Biochemist: The site on this Pseudomonadota arsenate reductase mixes positive and negative side chains with exposed loop backbone and aromatic rings. How does a minibinder satisfy them all while competing with water?

The target is MLKEYKATIYHNPACGTSRNVLKVMEDAGYQVEIIEYLKTGWNKEVLTSLLEQAGLTPKSALRVNKTPAESLGLTAENVKEKQILDAMIQYPELVNRPLVKTDRGVKMCRPSEQVLSLLEIWPQGPYYKEDGEMMIDEHNQIVNSSK

The starting binder is QEEDEEDENEDGEDDEDDDTPEQRRRRARRRFRIIMQHFRRRIQYYRMRFRRAAGEGGDDAEEIYAEIRRNFQYFIKMFERLIEEWRELQEEEQ

A model of the two together, with the target as the first chain:
């Protein structure tokens, strides 16, 4: 029988990175459960587990720009991780995006190429992001975007 | 050794929920320019690949054609999405 490739994405459709990640998973053939966390909010236990599996802390997963993170004091040097996590439950936009879970694990996929390590299968290269930037090259390798 | 603003602008431009129609149109025009820039680079790449194959007996012509077709189909779909987005913005103004 055909093997099914399943994933979950904690998705923000307004975010370019989140859209690129979802698209490449779909084009690879994954059956993707889409959770719009800005609408559902976060369950504290689920978010804690996702961050731990991703090797992240609330602080390292904190989205600062275009959120109330600074006004809430979450960027201060002495802020506690629990304080950040509690704020993330009240303000879901404080969690960076997208978090992705597959059978291979959980990862914060920023930049979008980071999702490729979670995928057993990829679209054939060359493969492009929505703005035409290459994600997978003609040799089926990740294009490194650091320059 | 501070982390960069890694969640900003790394994969292009985010939408803003409270953008005015004019801001969204400006964003769509920027996206078009960026896509065209990448498209031109791929045209140049395949121009060079084709020249090498013809002159040096490199890659099989059938392989080059298949890759060109696949590659340009991505860009066609990118332009189709922009046109659809632009059409939706026009309808909202009515």
């Amino acid at each position: 029988m055909l093997k099914e490739y399943k994933a979950t994405i904690y998705h923000n459709p307004a975010c370019g990175t989140s859209r690129n990640v979802l698209k490449v998973m779909e084009d690879a053939g994954y059956q993707v459960e889409i959770i719009e966390y800005l609408k559902t909010g976060w369950n504290k236990e689920v978010l804690t587990s996702l961050l731990e599996q991703a090797g992240l802390t609330p602080k390292s997963a904190l989205r600062v720009n275009k959120t109330p993170a600074e006004s809430l004091g979450l960027t201060a040097e002495n802020v506690k991780e629990k304080q950040i996590l509690d704020a993330m439950i009240q303000y879901p936009e404080l969690v960076n995006r997208p978090l992705v879970k597959t059978d291979r694990g959980v990862k914060m996929c920023r930049p979008s190429e980071q999702v490729l390590s979670l995928l057993e299968i990829w679209p054939q290269g060359p493969y492009y992001k929505e703005d035409g930037e290459m994600m997978i090259d003609e040799h089926n390798q990740i294009v490194n975007s650091s320059k | 050794q501070e982390e960069d603003e890694e969640d900003e602008n790394e994969d292009g431009e985010d939408d803003e929920d409270d953008d005015t129609p004019e801001q969204r149109r400006r964003r769509a025009r920027r996206r078009f320019r960026i896509i065209m820039q990448h498209f031109r680079r791929r045209i140049q790449y395949y121009r060079m690949r084709f020249r090498r194959a013809a002159g040096e007996g490199g890659d099989d012509a059938e392989e080059i054609y298949a890759e060109i077709r696949r590659n340009f189909q991505y860009f066609i779909k990118m332009f189709e999405r922009l046109i659809e987005e632009w059409r939706e913005l026009q309808e909202e103004e009515q």

Structural biologist: We can compare mutations round by round against the parent, the best design so far. All structures and outcomes here are computed, and none is experimentally confirmed.

Biochemist: First comes G12E+E13D, in the binder's acidic loop. G12 has no steady contact, and E13 grazes target G16. How would you classify it?

Structural biologist: Predicted to enhance affinity, so it becomes the parent. E12 only brushes the target, while D13 forms salt-bridge and backbone contacts with target R110 and R97, respectively. The shorter acid may suit these arginines, though neither mutation is isolated.

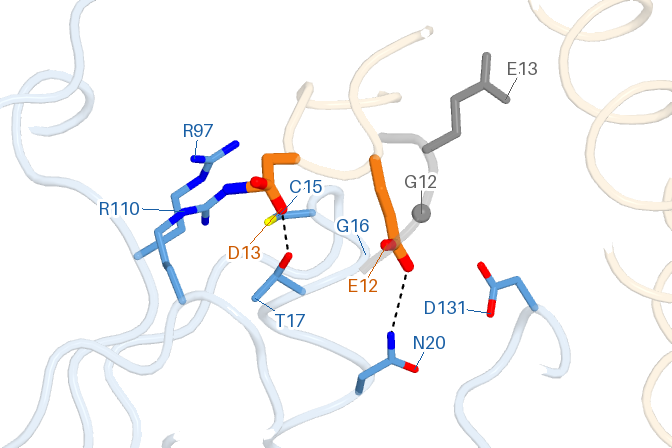
G12E+E13D near target G16, T17, R97 and R110, with old side chains gray, new ones orange and target residues blue. Here and below, any dashes link polar atoms that lie close in one sampled model; the description keeps to bonds found in a majority of the models.

Biochemist: Is R31Y+Y45E, in helix 2, predicted to favour binding or disfavour it? R31 sits near the like-charged target R19, and Y45 rests against and hydrogen-bonds to target E138.

Structural biologist: It strongly disfavours it in the prediction, so the parent stays. The variant cannot be placed reliably, leaving the cause uncertain, although an acid facing E138 could be repelled.

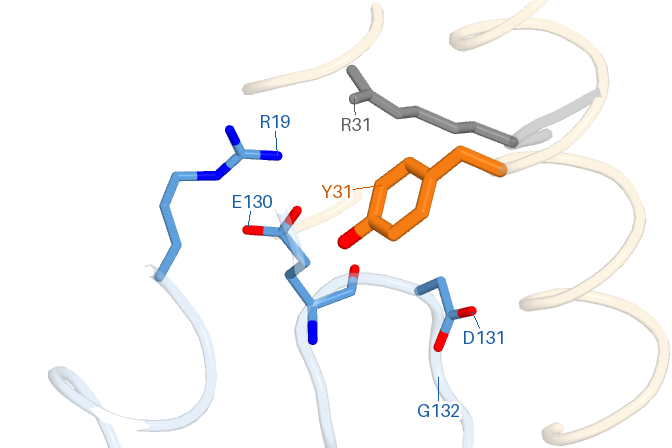
R31Y laid onto the parent's pose, near target R19, E130 and D131.

Biochemist: Is Y74Q+W86Y, in helix 3, a gain or a loss? Y74 lies against target Y127 and Y128; W86 has no steady partner.

Structural biologist: A predicted gain, and both carry forward. Q74 keeps those contacts and hydrogen-bonds to the backbone of target P126 and Y128. Y86 stays uninvolved, so the amide's fit to exposed backbone is the likelier reason.

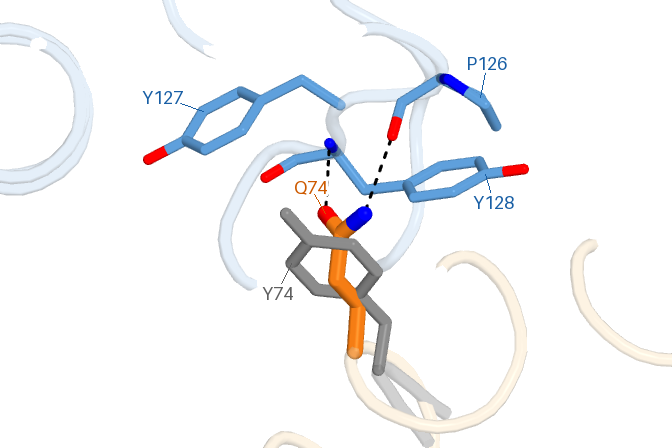
Y74Q beside target P126, Y127 and Y128.

Biochemist: How does E10G+M78L look? Loop residue E10 hydrogen-bonds to target T17 and S112 and pairs with K129. M78, in helix 3, contacts target Y128 and G132.

Structural biologist: Very poor: modelled binding deteriorates sharply, and we keep the parent. G10 merely skims target D131 and E133, L78 meets E130 instead, and binder Y45 loses target E138. Lost polar anchoring, altered packing or both could be responsible.

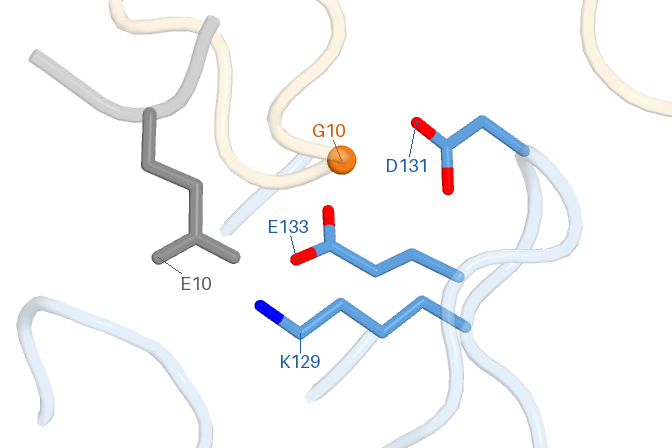
E10G near target K129, D131 and E133.

Biochemist: Is R42D+R70S predicted to bind better or worse? R42, in helix 2, contacts target Y128 and M134 and salt-bridges E138. R70, in helix 3, touches target Q124.

Structural biologist: Worse than the parent, by prediction, so it is dropped. The pose shifts. D42 still hydrogen-bonds to target Y128, but the salt bridge goes, and S70 reaches nothing. Both replacements may be too short.

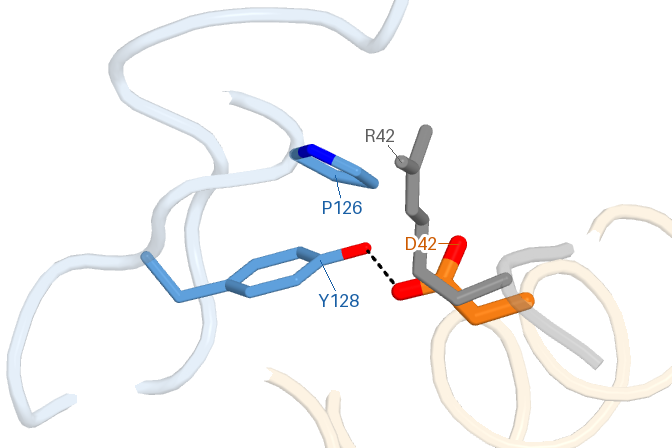
R42D beside target P126 and Y128.

Biochemist: Classify D15Y+R70S. Loop residue D15 hydrogen-bonds to target N12 and salt-bridges R63 and R97, while R70 again starts against target Q124.

Structural biologist: Predicted to reduce affinity, and also dropped. In a shifted pose, Y15 lies against target A14 and R19, and S70 is disengaged. Tyrosine cannot replace the charge pairing, but R70S appears in both this loss and the previous one, so it may contribute.

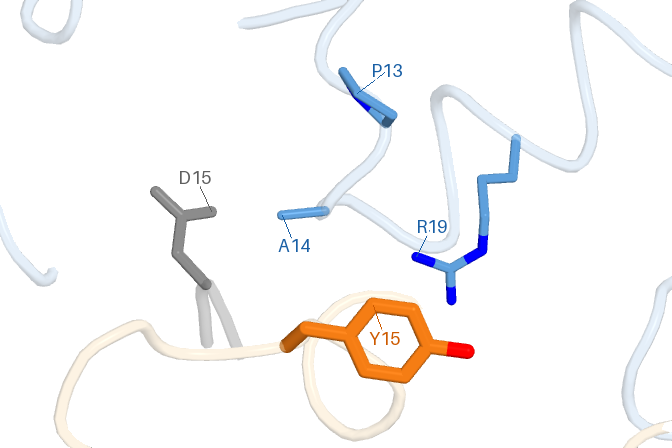
D15Y near target P13, A14 and R19.

Biochemist: Is H38R expected to favour binding or disfavour it? H38, in helix 2, rests on target G132 and E133.

Structural biologist: The prediction favours it, making it the parent. R38 keeps those neighbours and adds a salt bridge and a hydrogen bond to target D131, the latter through D131's backbone. This mutation stands alone, and a long cation plausibly suits that acidic loop.

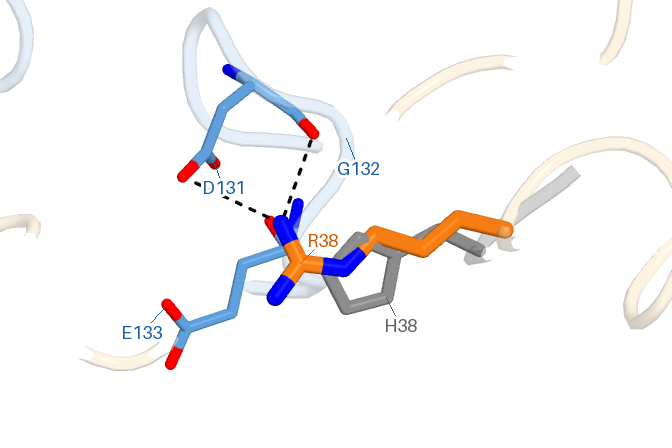
H38R beside target D131, G132 and E133.

Biochemist: Gain or loss for D11R+N71V? Loop residue D11 has no steady contact. N71, in helix 3, touches target P126 and Y128, hydrogen-bonding to the latter.

Structural biologist: A computed gain, and both are kept. R11 lies against target P111 and salt-bridges E113 and E133, despite nearby K129. V71 retains the ring contacts without the hydrogen bond. Charge pairing and nonpolar packing may each help, but the pose shifts and the binder loop changes partners, so the credit is unclear.

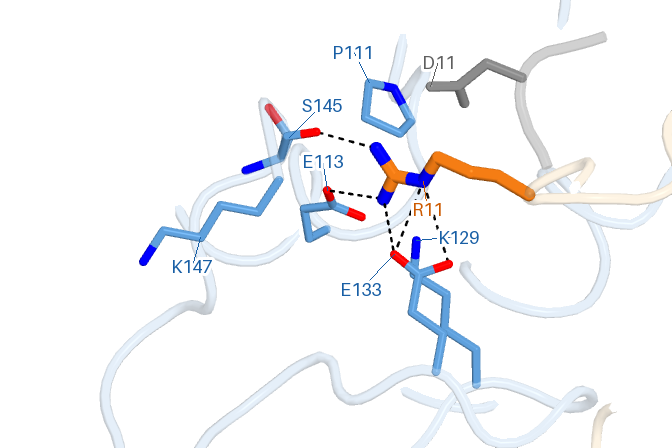
D11R among target P111, E113, K129 and E133.

Biochemist: How does R11K+R38Q look? R11 pairs with target E113 and E133, and R38 with target D131.

Structural biologist: Very poor, with predicted binding falling steeply; the parent stands. K11 only grazes target D131, and Q38 hardly reaches G132. Their salt bridges vanish even though lysine is positive, suggesting that arginine's reach and shape matter alongside charge.

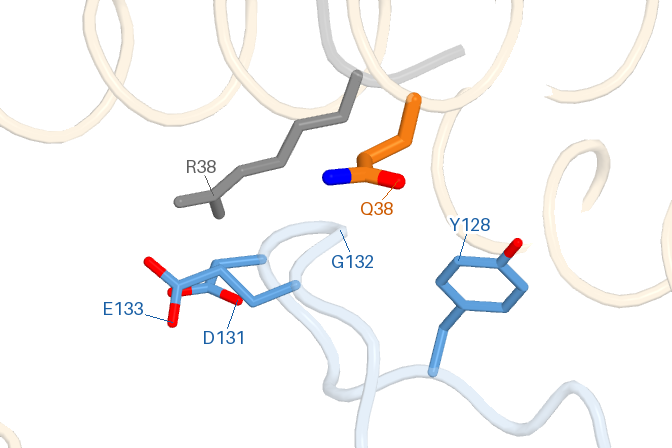
R38Q near target Y128, D131, G132 and E133.

Biochemist: Better or worse with D7E+I35V? D7, in helix 1, has no steady partner, and I35, in helix 2, leans on target D131.

Structural biologist: About the same in the model, so the parent remains. E7 stays free and V35 still meets target D131, so the extra carbon of isoleucine seems dispensable.

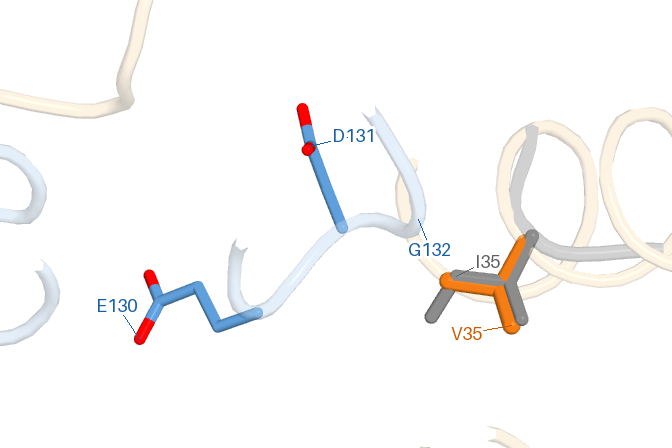
I35V near target E130, D131 and G132.

Biochemist: How would you class R38N+A61L? R38 holds target D131, while A61, in helix 3, makes no steady contact.

Structural biologist: Affinity-reducing, by prediction, and not adopted. N38 hydrogen-bonds to the backbone of target D131 and G132 but forms no salt bridge, and L61 stays out of contact. Backbone bonding apparently cannot replace the charge.

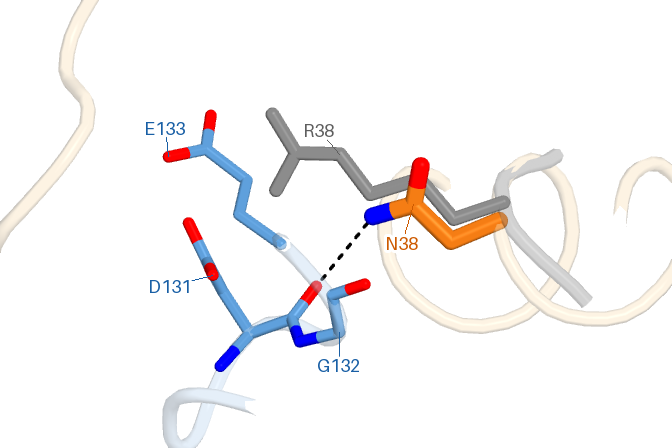
R38N beside target D131, G132 and E133.

Biochemist: Does E10G alone favour modelled binding or disfavour it? In this parent, E10 only brushes target D131.

Structural biologist: It neither helps nor hurts predicted binding, and the parent stays. G10 has no steady partner. E10 has already given up its earlier bonds in this pose, so this cannot tell us which mutation hurt in E10G+M78L.

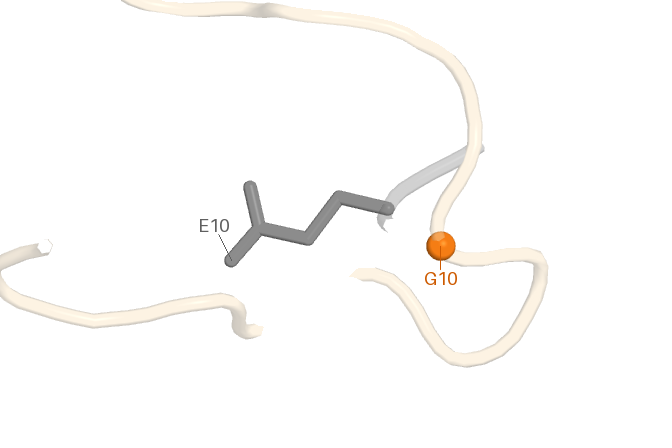
E10G, with no target residue close enough to draw.

Biochemist: Is D7E+R87Q a gain or a loss? Neither D7 nor R87, in helix 3, steadily touches the target.

Structural biologist: A predicted wash, leaving the parent in place. The replacements make no steady contacts either, which probably explains it.

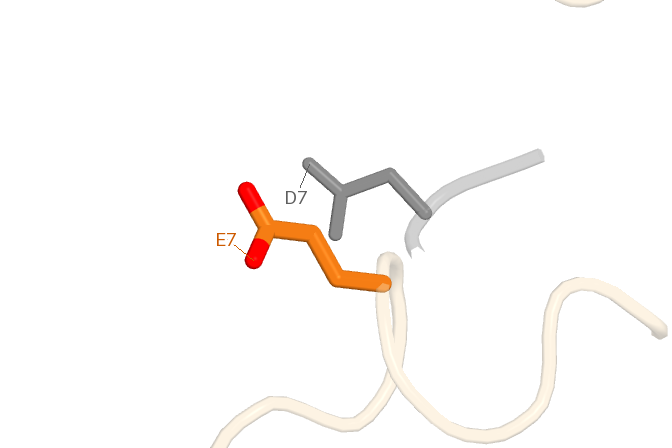
D7E, with no target residue within drawing range.

Biochemist: And how does D7E+A61L look? Both positions start without a steady partner.

Structural biologist: Unremarkable: modelled binding is essentially unchanged, as is our parent. Both remain uninvolved, which points to R38N as the cause of the R38N+A61L loss.

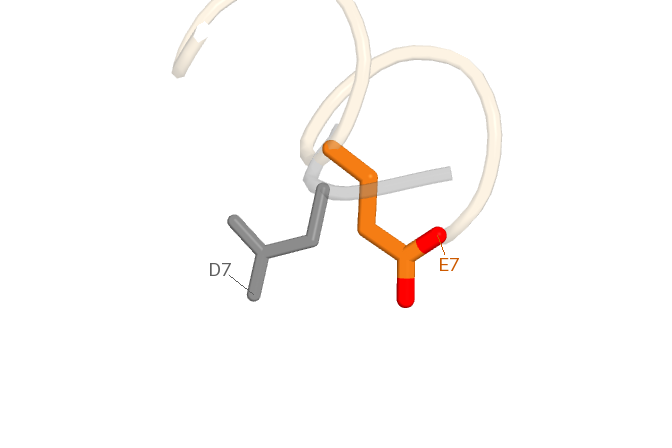
D7E, again with no target residue near enough to show.

Biochemist: Is E12G+M78I predicted to bind better or worse? E12 now hydrogen-bonds to target T17, N20 and S112 and pairs with K129. M78 contacts target Y128, E130 and G132.

Structural biologist: Worse in the prediction, so it is set aside. G12 loses those bonds, binder D13 and D14 lose contacts with target C15 to T17, and I78 keeps only E130. Glycine may loosen the loop, and isoleucine, like leucine, may lack methionine's reach; the effects are not separated.

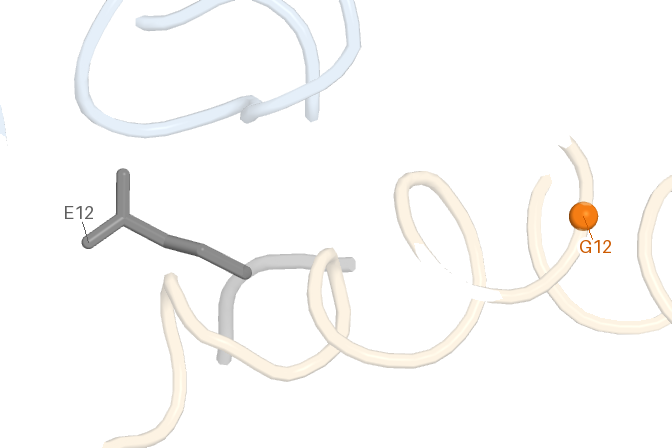
E12G, with no target residue close enough to draw.

Biochemist: Which design is best overall?

Structural biologist: The one carrying D11R+G12E+E13D+H38R+N71V+Y74Q+W86Y. It is predicted to bind far better than the start, with a confidently modelled interface.

Its sequence is QEEDEEDENEREDDDEDDDTPEQRRRRARRRFRIIMQRFRRRIQYYRMRFRRAAGEGGDDAEEIYAEIRRVFQQFIKMFERLIEEYRELQEEEQ

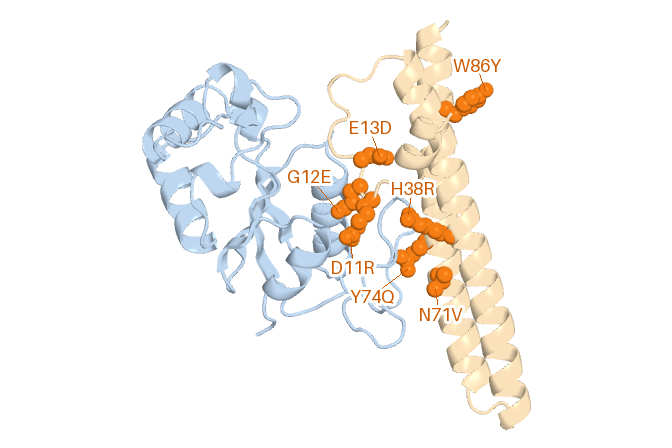
The final complex, with the target pale blue, the binder pale orange and the side chains changed from the start as orange spheres.

Biochemist: So what does this target want?

Structural biologist: The predictions favour an acidic binder loop, with E12 at target T17, N20, S112 and K129, D14 at target R110, and D15 at target R63 and R97. They favour arginine at binder positions 11 and 38, facing target E113, E133 and D131, with the clearest evidence at 38.

Along the target's loop from Q124 to G132, the preferred design offers Q74 for backbone hydrogen bonds and V71, F75 and M78 for nonpolar packing. R42 and R70 add long side chains there, and Y45 bonds to target E138. Binder positions 7, 35, 61 and 87 tolerate the substitutions tried, as does 10 in the final pose.

The predictions argue against shortening the interface arginines, removing the acids at 12 or 15, branching the side chain at 78, or combining R31Y with Y45E, although most of those warnings rest on paired mutations.